# How a Nanobody Meets a KH Domain, Mutation by Mutation

The surface to be covered here is strongly acidic. Glutamates recur along a strand and its nearby loops, a tryptophan sits among them, and a helix offers a mix of greasy and small polar side chains. What should a binder place against such a surface?

The target is a KH domain-containing protein from an Acidimicrobiaceae bacterium; KH domains are best known for binding nucleic acids. The binder is a nanobody, a single-domain antibody that makes contact mainly through its loops, CDR1 to CDR3. Numbering simply runs along each chain.

Target sequence: MSDEQDFNTVEPEPTQAINLLTYLGHSMVSANEAVEVEWTRTGNTVKFTVYVPSADMGKVIGKGGRIANAIRTLVRVAGAKDGVETSVEFSEAR

Starting nanobody: QVQLVESGGGLVQTGGSLRLSCAASGRTSSVYSMGWFRQAPGKEREFVSSIRLRSGLTFYANSVKGRFTISRDNAKNTVYLQMNSLKAEDTAVYYCAAGTDRGVVGLTPGRADYWGQGTQVTVSS

Every structure and every outcome below is computed, not measured: a model predicts the complex, and the effect of each mutation is inferred from how favorably it rates the interface.

In the starting model, binder R52 forms a salt bridge with target E13, and binder S55 hydrogen-bonds to E13. Binder L57 rests against target T15 and I18 on the helix, with binder F59 against T22. In CDR3, binder G103 and V105 pair backbone to backbone with target W39 and V37, T108 hydrogen-bonds to E36, and R111 forms salt bridges with E36 and E38, though it also lies near the like-charged R94. This design is the first running best.

## L57N

What happens when a greasy CDR2 side chain becomes a polar one of similar size?

Result: the mutant scores below the running best, which stays unchanged. L57 touches T15 and I18 on the target's helix, but the model does not place N57 reliably, so its new contacts cannot be read. The reason stays open.

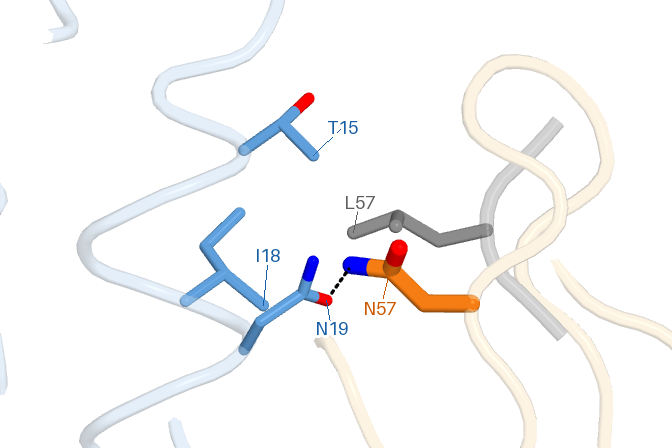
Close-up of L57N, with the old side chain in gray, the new one in orange and target residues T15, I18 and N19 in blue. Here and below, any dashes link polar atoms that lie close in one sampled model; the text goes by what most predictions agree on, which may be fewer bonds.

## G103S

Glycine 103, in CDR3, has no side chain. Does adding a small polar one help?

Result: a predicted loss, so G103 stays. Its backbone pairs with the backbone of target W39. The model is unsure where S103 goes, and whether that pairing survives is unclear. Perhaps the added side chain disturbs a snug spot, but that is only an inference.

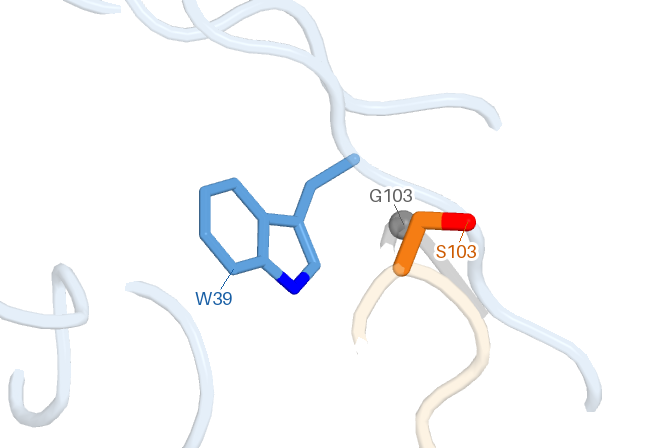
Close-up of G103S beside target residue W39.

## R27N

CDR1 carries a positive charge at position 27. Does removing it matter on so acidic a target?

Result: essentially no change, and the running best keeps R27. Neither side chain holds a steady contact with the target, which fits the flat outcome. Elsewhere, binder R54 now rests against target T9 and binder R102 forms a salt bridge with E11, yet these additions bring no predicted gain.

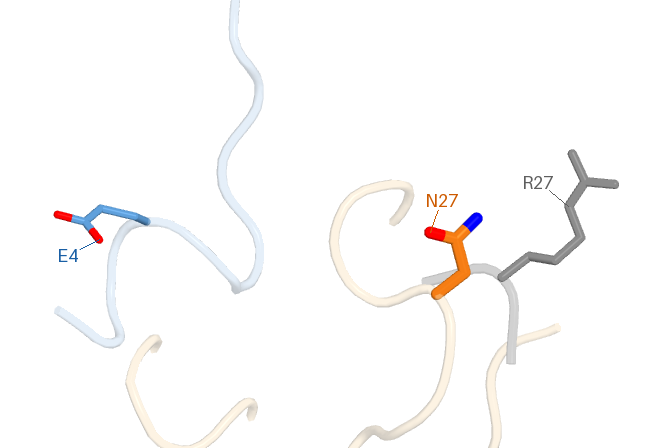
Close-up of R27N, with target residue E4 drawn.

## L53W and L57N

Suppose L57N comes with a second CDR2 mutation, L53W, which brings in a large aromatic ring. Does the pair do better?

Result: this mutant is expected to be a much weaker binder, and neither mutation is kept. L53 has no steady target contact to lose, while L57 has its place against T15 and I18. Neither new side chain is positioned with confidence. The drop belongs to the pair, and the contacts do not divide the blame.

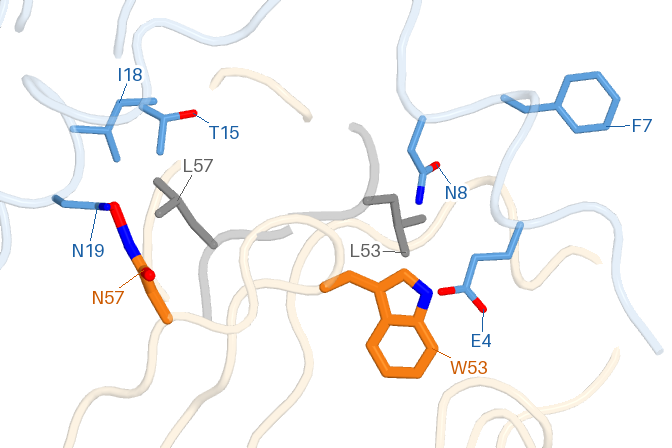
Close-up of L57N and L53W, with target residues E4, F7, N8, T15, I18 and N19.

## L57V

Valine is greasy like leucine, only smaller. Is that close enough at position 57?

Result: no, the mutant scores below the running best, and L57 remains. The leucine's contacts are with T15 and I18; the valine's position is too uncertain to say what replaces them. Greasy character alone does not seem to be enough here, and the shorter side chain may fill the space less well.

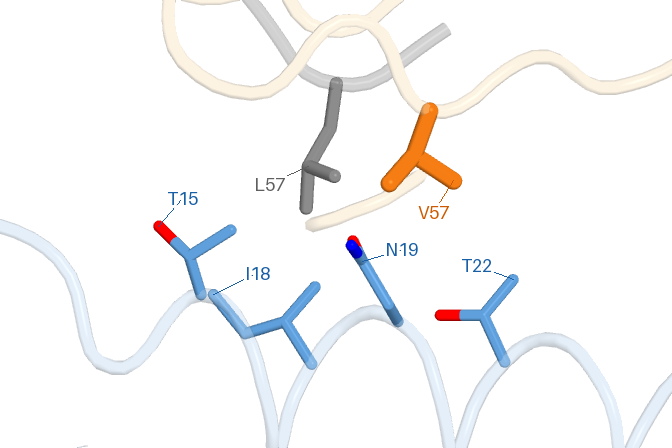
Close-up of L57V, with target residues T15, I18, N19 and T22.

## L57Y and G103V

What if CDR2 gains an aromatic ring through L57Y while CDR3 gains a branched greasy side chain through G103V?

Result: a large predicted loss, and both mutations are dropped. At stake are L57's contacts with T15 and I18 and G103's backbone pairing with W39. The model settles on no dependable placement for Y57 or V103. Both bring bulk, which may be the trouble, but the two effects cannot be separated.

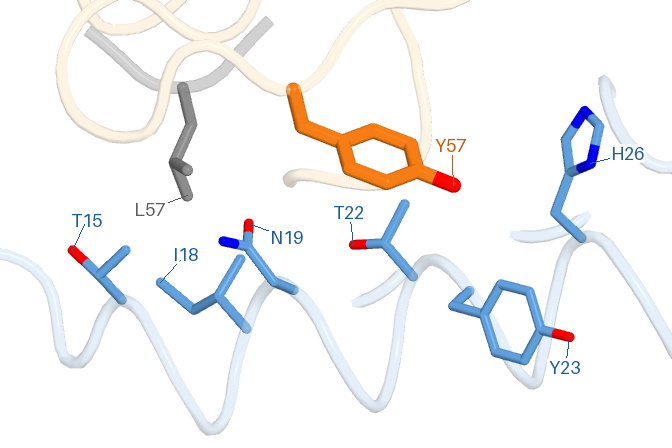
Close-up of L57Y, with target residues T15, I18, N19, T22, Y23 and H26.

## R52K

Lysine and arginine are both positively charged. Can one stand in for the other at position 52 in CDR2?

Result: the mutant falls far below the running best, so R52 stays. The arginine forms a salt bridge with target E13, and the model cannot say with confidence what K52 does instead. Since the charge is conserved, the likely inference is that charge alone does not suffice, and that arginine's larger, flatter head group matters.

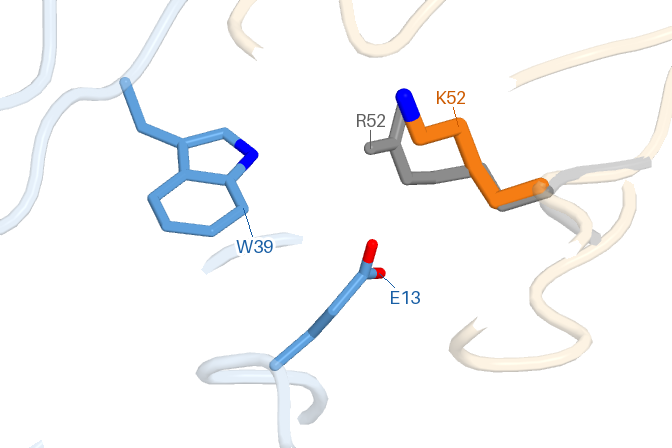
Close-up of R52K laid onto the earlier design's pose, with target residues E13 and W39.

## G103N and G106P

Two CDR3 glycines change together: G103N adds a polar side chain, G106P a rigid ring. Does the loop gain or suffer?

Result: a predicted gain. Both mutations are kept, and this mutant becomes the running best. N103 retains the backbone pairing with W39 and adds a hydrogen bond to that residue and contact with its surface. P106 only grazes V35 and E36, much as G106 grazed V37. Binder V105 moves from I18 and V37 to W39, and R111 now also lies against E36. The new contacts at N103 are a plausible source of the gain, but the mutations arrive together and neither can claim it.

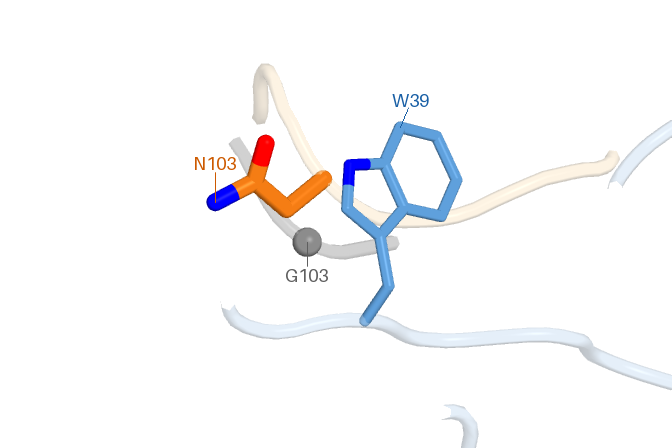
Close-up of G103N beside target residue W39.

## N103E

Glutamate is slightly longer than asparagine and negatively charged. Does position 103 accept it?

Result: the mutant is expected to be a weaker binder, and N103 stays. E103 still rests against W39, but both the backbone pairing and the other hydrogen bond to that residue disappear, and the binder sits differently. A negative charge near E36 and E38 is probably unwelcome.

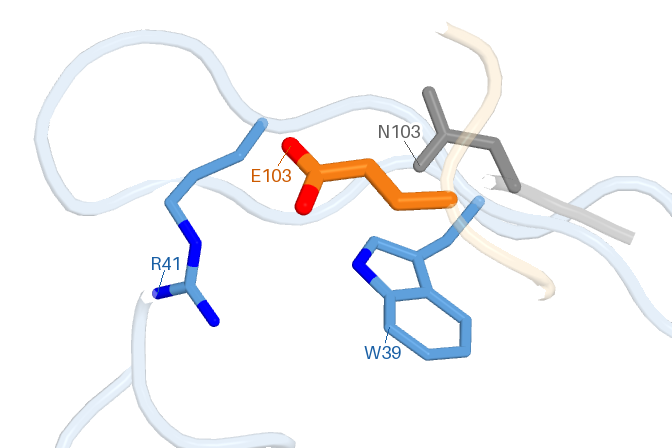
Close-up of N103E, with target residues W39 and R41.

## L57Y

Here tyrosine enters position 57 alone, on the design carrying N103 and P106. Does it fare well by itself?

Result: a large predicted loss, and L57 is retained. The leucine touches T15, I18 and N19; the tyrosine keeps only N19. Binder F59 and P106 reach H26, and V105 reaches T22, but S55 loses its hydrogen bond to E13 and R111 its contact with E36. The larger ring probably fits poorly against this part of the helix.

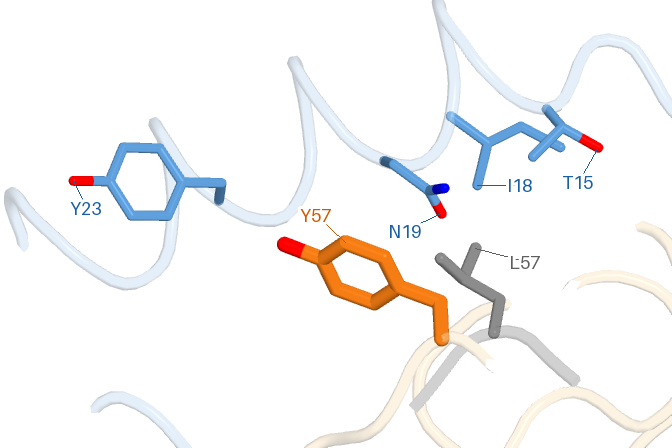
Close-up of L57Y, with target residues T15, I18, N19 and Y23.

## R54M and T108R

One positive charge leaves CDR2 through R54M, and another enters CDR3 through T108R. Does the exchange pay?

Result: the mutant scores below the running best, which keeps R54 and T108. M54 gains contact with F7 and V10, where R54 had only a glancing touch on V10. R108 still lies against E36 but loses threonine's hydrogen bond to it, and the whole pose shifts. That lost bond may contribute, though the pair leaves the cause unsettled.

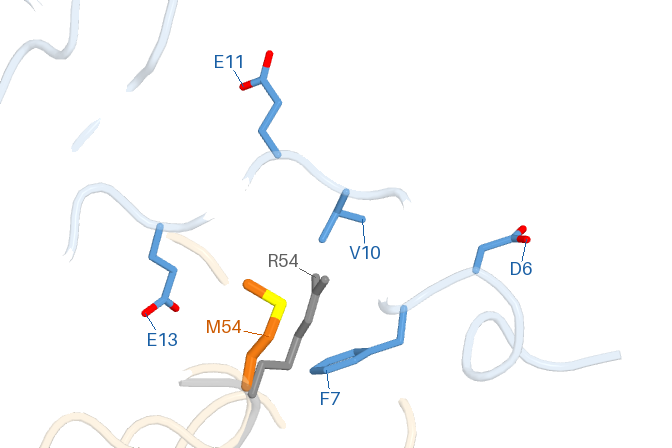
Close-up of R54M, with target residues D6, F7, V10, E11 and E13.

## F59L and P106S

F59L trades an aromatic ring for a smaller greasy side chain in CDR2, and P106S swaps the rigid proline for a small polar residue. Is the interface better for it?

Result: a predicted loss, so F59 and P106 stay. L59 keeps T22 and adds H26, while S106 hydrogen-bonds to the backbone of V37. Against that, S55 loses its bond to E13, N103 loses one to W39, and L57 moves from I18 to T22. The local gains may not repay these losses; which mutation causes them is unknown.

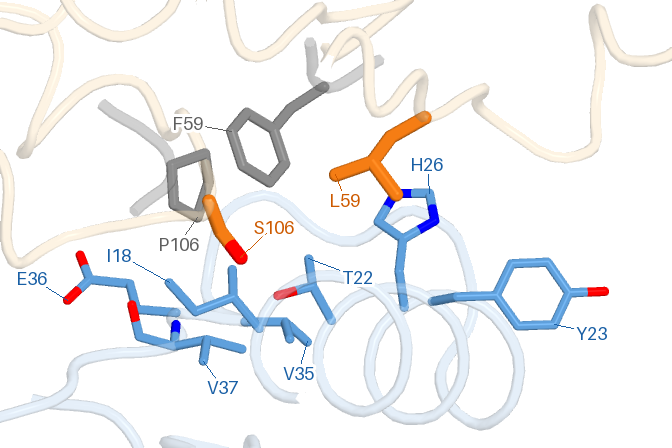
Close-up of P106S and F59L, with target residues I18, T22, Y23, H26, V35, E36 and V37.

## F59H and R102G

Now F59H puts a more polar ring in CDR2, while R102G removes a positive charge from CDR3. What follows?

Result: the mutant scores below the running best, and neither mutation is kept. H59 still touches T22, and binder Y32 gains a hydrogen bond to N8. But G102 gives up R102's slight contact with E13, and binder D101 now lies near the like-charged E38. Losing a positive charge beside acidic residues may hurt, though F59H could share the blame.

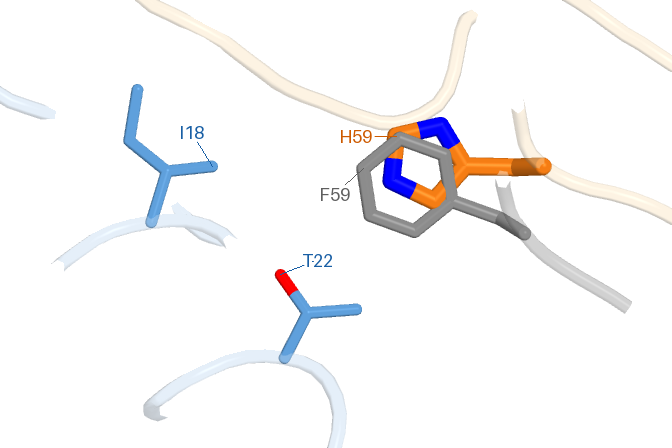
Close-up of F59H, with target residues I18 and T22.

## S55K

Serine 55 hydrogen-bonds to an acidic residue. Would a positively charged lysine serve better?

Result: no, it is expected to be a weaker binder, and S55 remains. The hydrogen bond to E13 gives way to a faint contact, the pose shifts, L57 leaves N19, and N103 loses a hydrogen bond to W39. Opposite charge alone does not rescue the site, perhaps because the longer side chain does not fit where serine does.

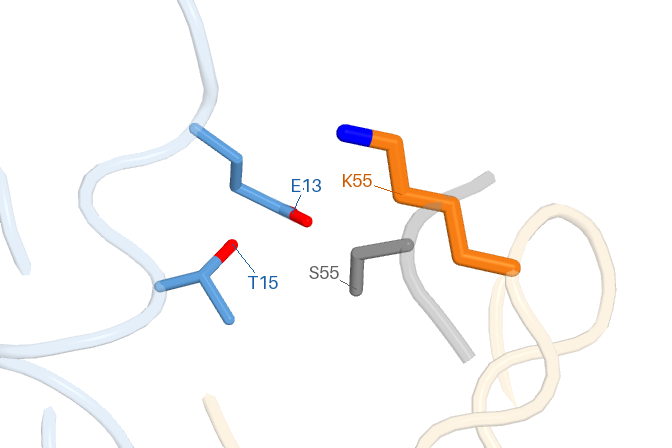
Close-up of S55K, with target residues E13 and T15.

## D101A

Aspartate 101 is a negative charge in CDR3, facing an acidic target. What if it becomes a small, neutral alanine?

Result: a predicted gain, and A101 joins N103 and P106 in the new running best. Neither D101 nor A101 has a steady target contact, and L57 even loses N19 and R111 its contact with E36, so the contacts do not explain the gain. Less repulsion from the target's glutamates is a reasonable inference.

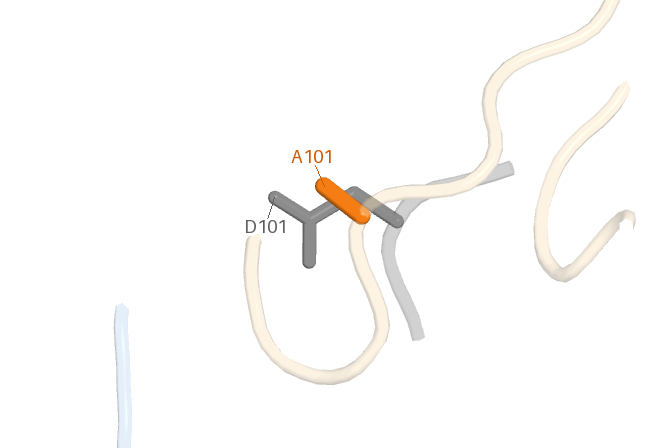
Close-up of D101A, where no target residue is close enough to be drawn.

## N103M

Methionine is about as long as glutamate, but uncharged and greasy. Can it replace N103 beside a tryptophan?

Result: the mutant falls far below the running best, and N103 stays. M103 keeps the backbone pairing and the contact with W39, but the asparagine's other hydrogen bonds to that residue vanish, as do T108's contacts with E36. Touching the tryptophan is apparently not enough without polar bonding.

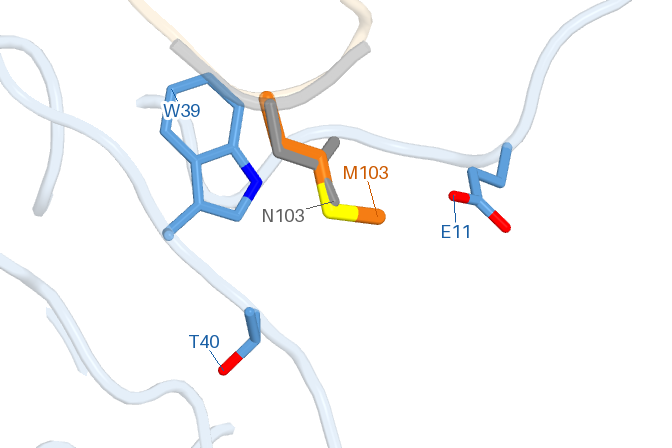
Close-up of N103M, with target residues E11, W39 and T40.

## L57N, with A101, N103 and P106 in place

The first mutation returns on a changed background. Should the answer be the same?

Result: this time the mutant scores above the running best and replaces it. L57's contacts with T15 and I18 give way to a hydrogen bond from N57 to N19, and F59 now reaches I18. N103 loses one hydrogen bond to W39 but keeps others. A polar partner for N19 may compensate for the lost greasy contact. Why this works here and not in the starting design, the contacts do not settle.

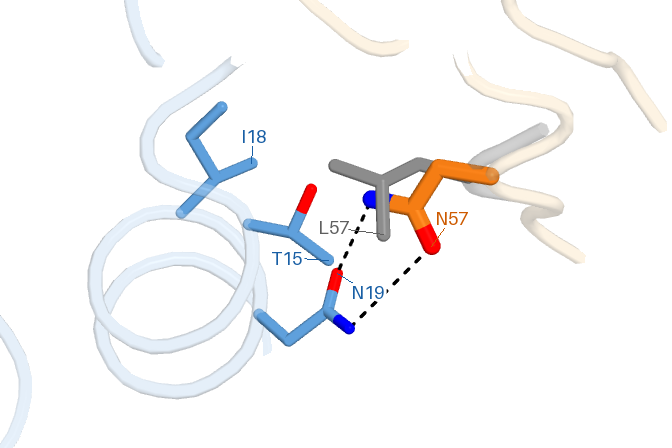
Close-up of L57N, with target residues T15, I18 and N19.

## The design that remains

The last running best is the overall best. It carries L57N, D101A, G103N and G106P, and is predicted to be a far stronger binder than the starting design.

Final nanobody: QVQLVESGGGLVQTGGSLRLSCAASGRTSSVYSMGWFRQAPGKEREFVSSIRLRSGNTFYANSVKGRFTISRDNAKNTVYLQMNSLKAEDTAVYYCAAGTARNVVPLTPGRADYWGQGTQVTVSS

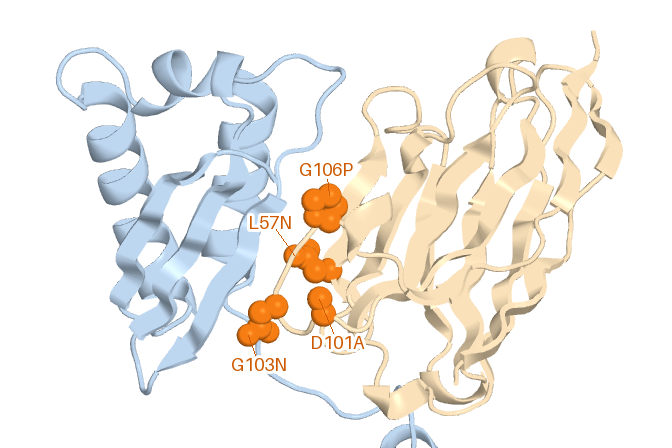
The whole final complex, with the target in pale blue, the binder in pale orange and the side chains that differ from the start as orange spheres.

## What this target wants from a binder

The predictions favor arginine at position 52, facing E13; lysine is a poor substitute despite its charge. Beside it, a small polar serine at 55 is preferred to lysine.

Against the helix, position 57 depends on its surroundings. Asparagine is favored only with A101, N103 and P106 present; valine loses in the starting design, and tyrosine loses both alone and in a pair. F59 covers I18 and T22 in the final model, but its replacements were tested only alongside other mutations, so its own worth is uncertain.

At 103, the predictions favor asparagine, which can hydrogen-bond to W39 as well as touch it. Glutamate and methionine both do worse there, as serine does in place of the original glycine. The benefit of P106 is not separable from that of N103.

T108 and R111 meet E36 and E38 with a hydrogen bond and salt bridges. R111 was never varied, and T108 only in a pair, so their importance is inferred from contacts. Near these glutamates, negative charge is best avoided, as D101A and N103E both suggest. Positive charge helps only where it fits, and at position 27 it seems to matter little.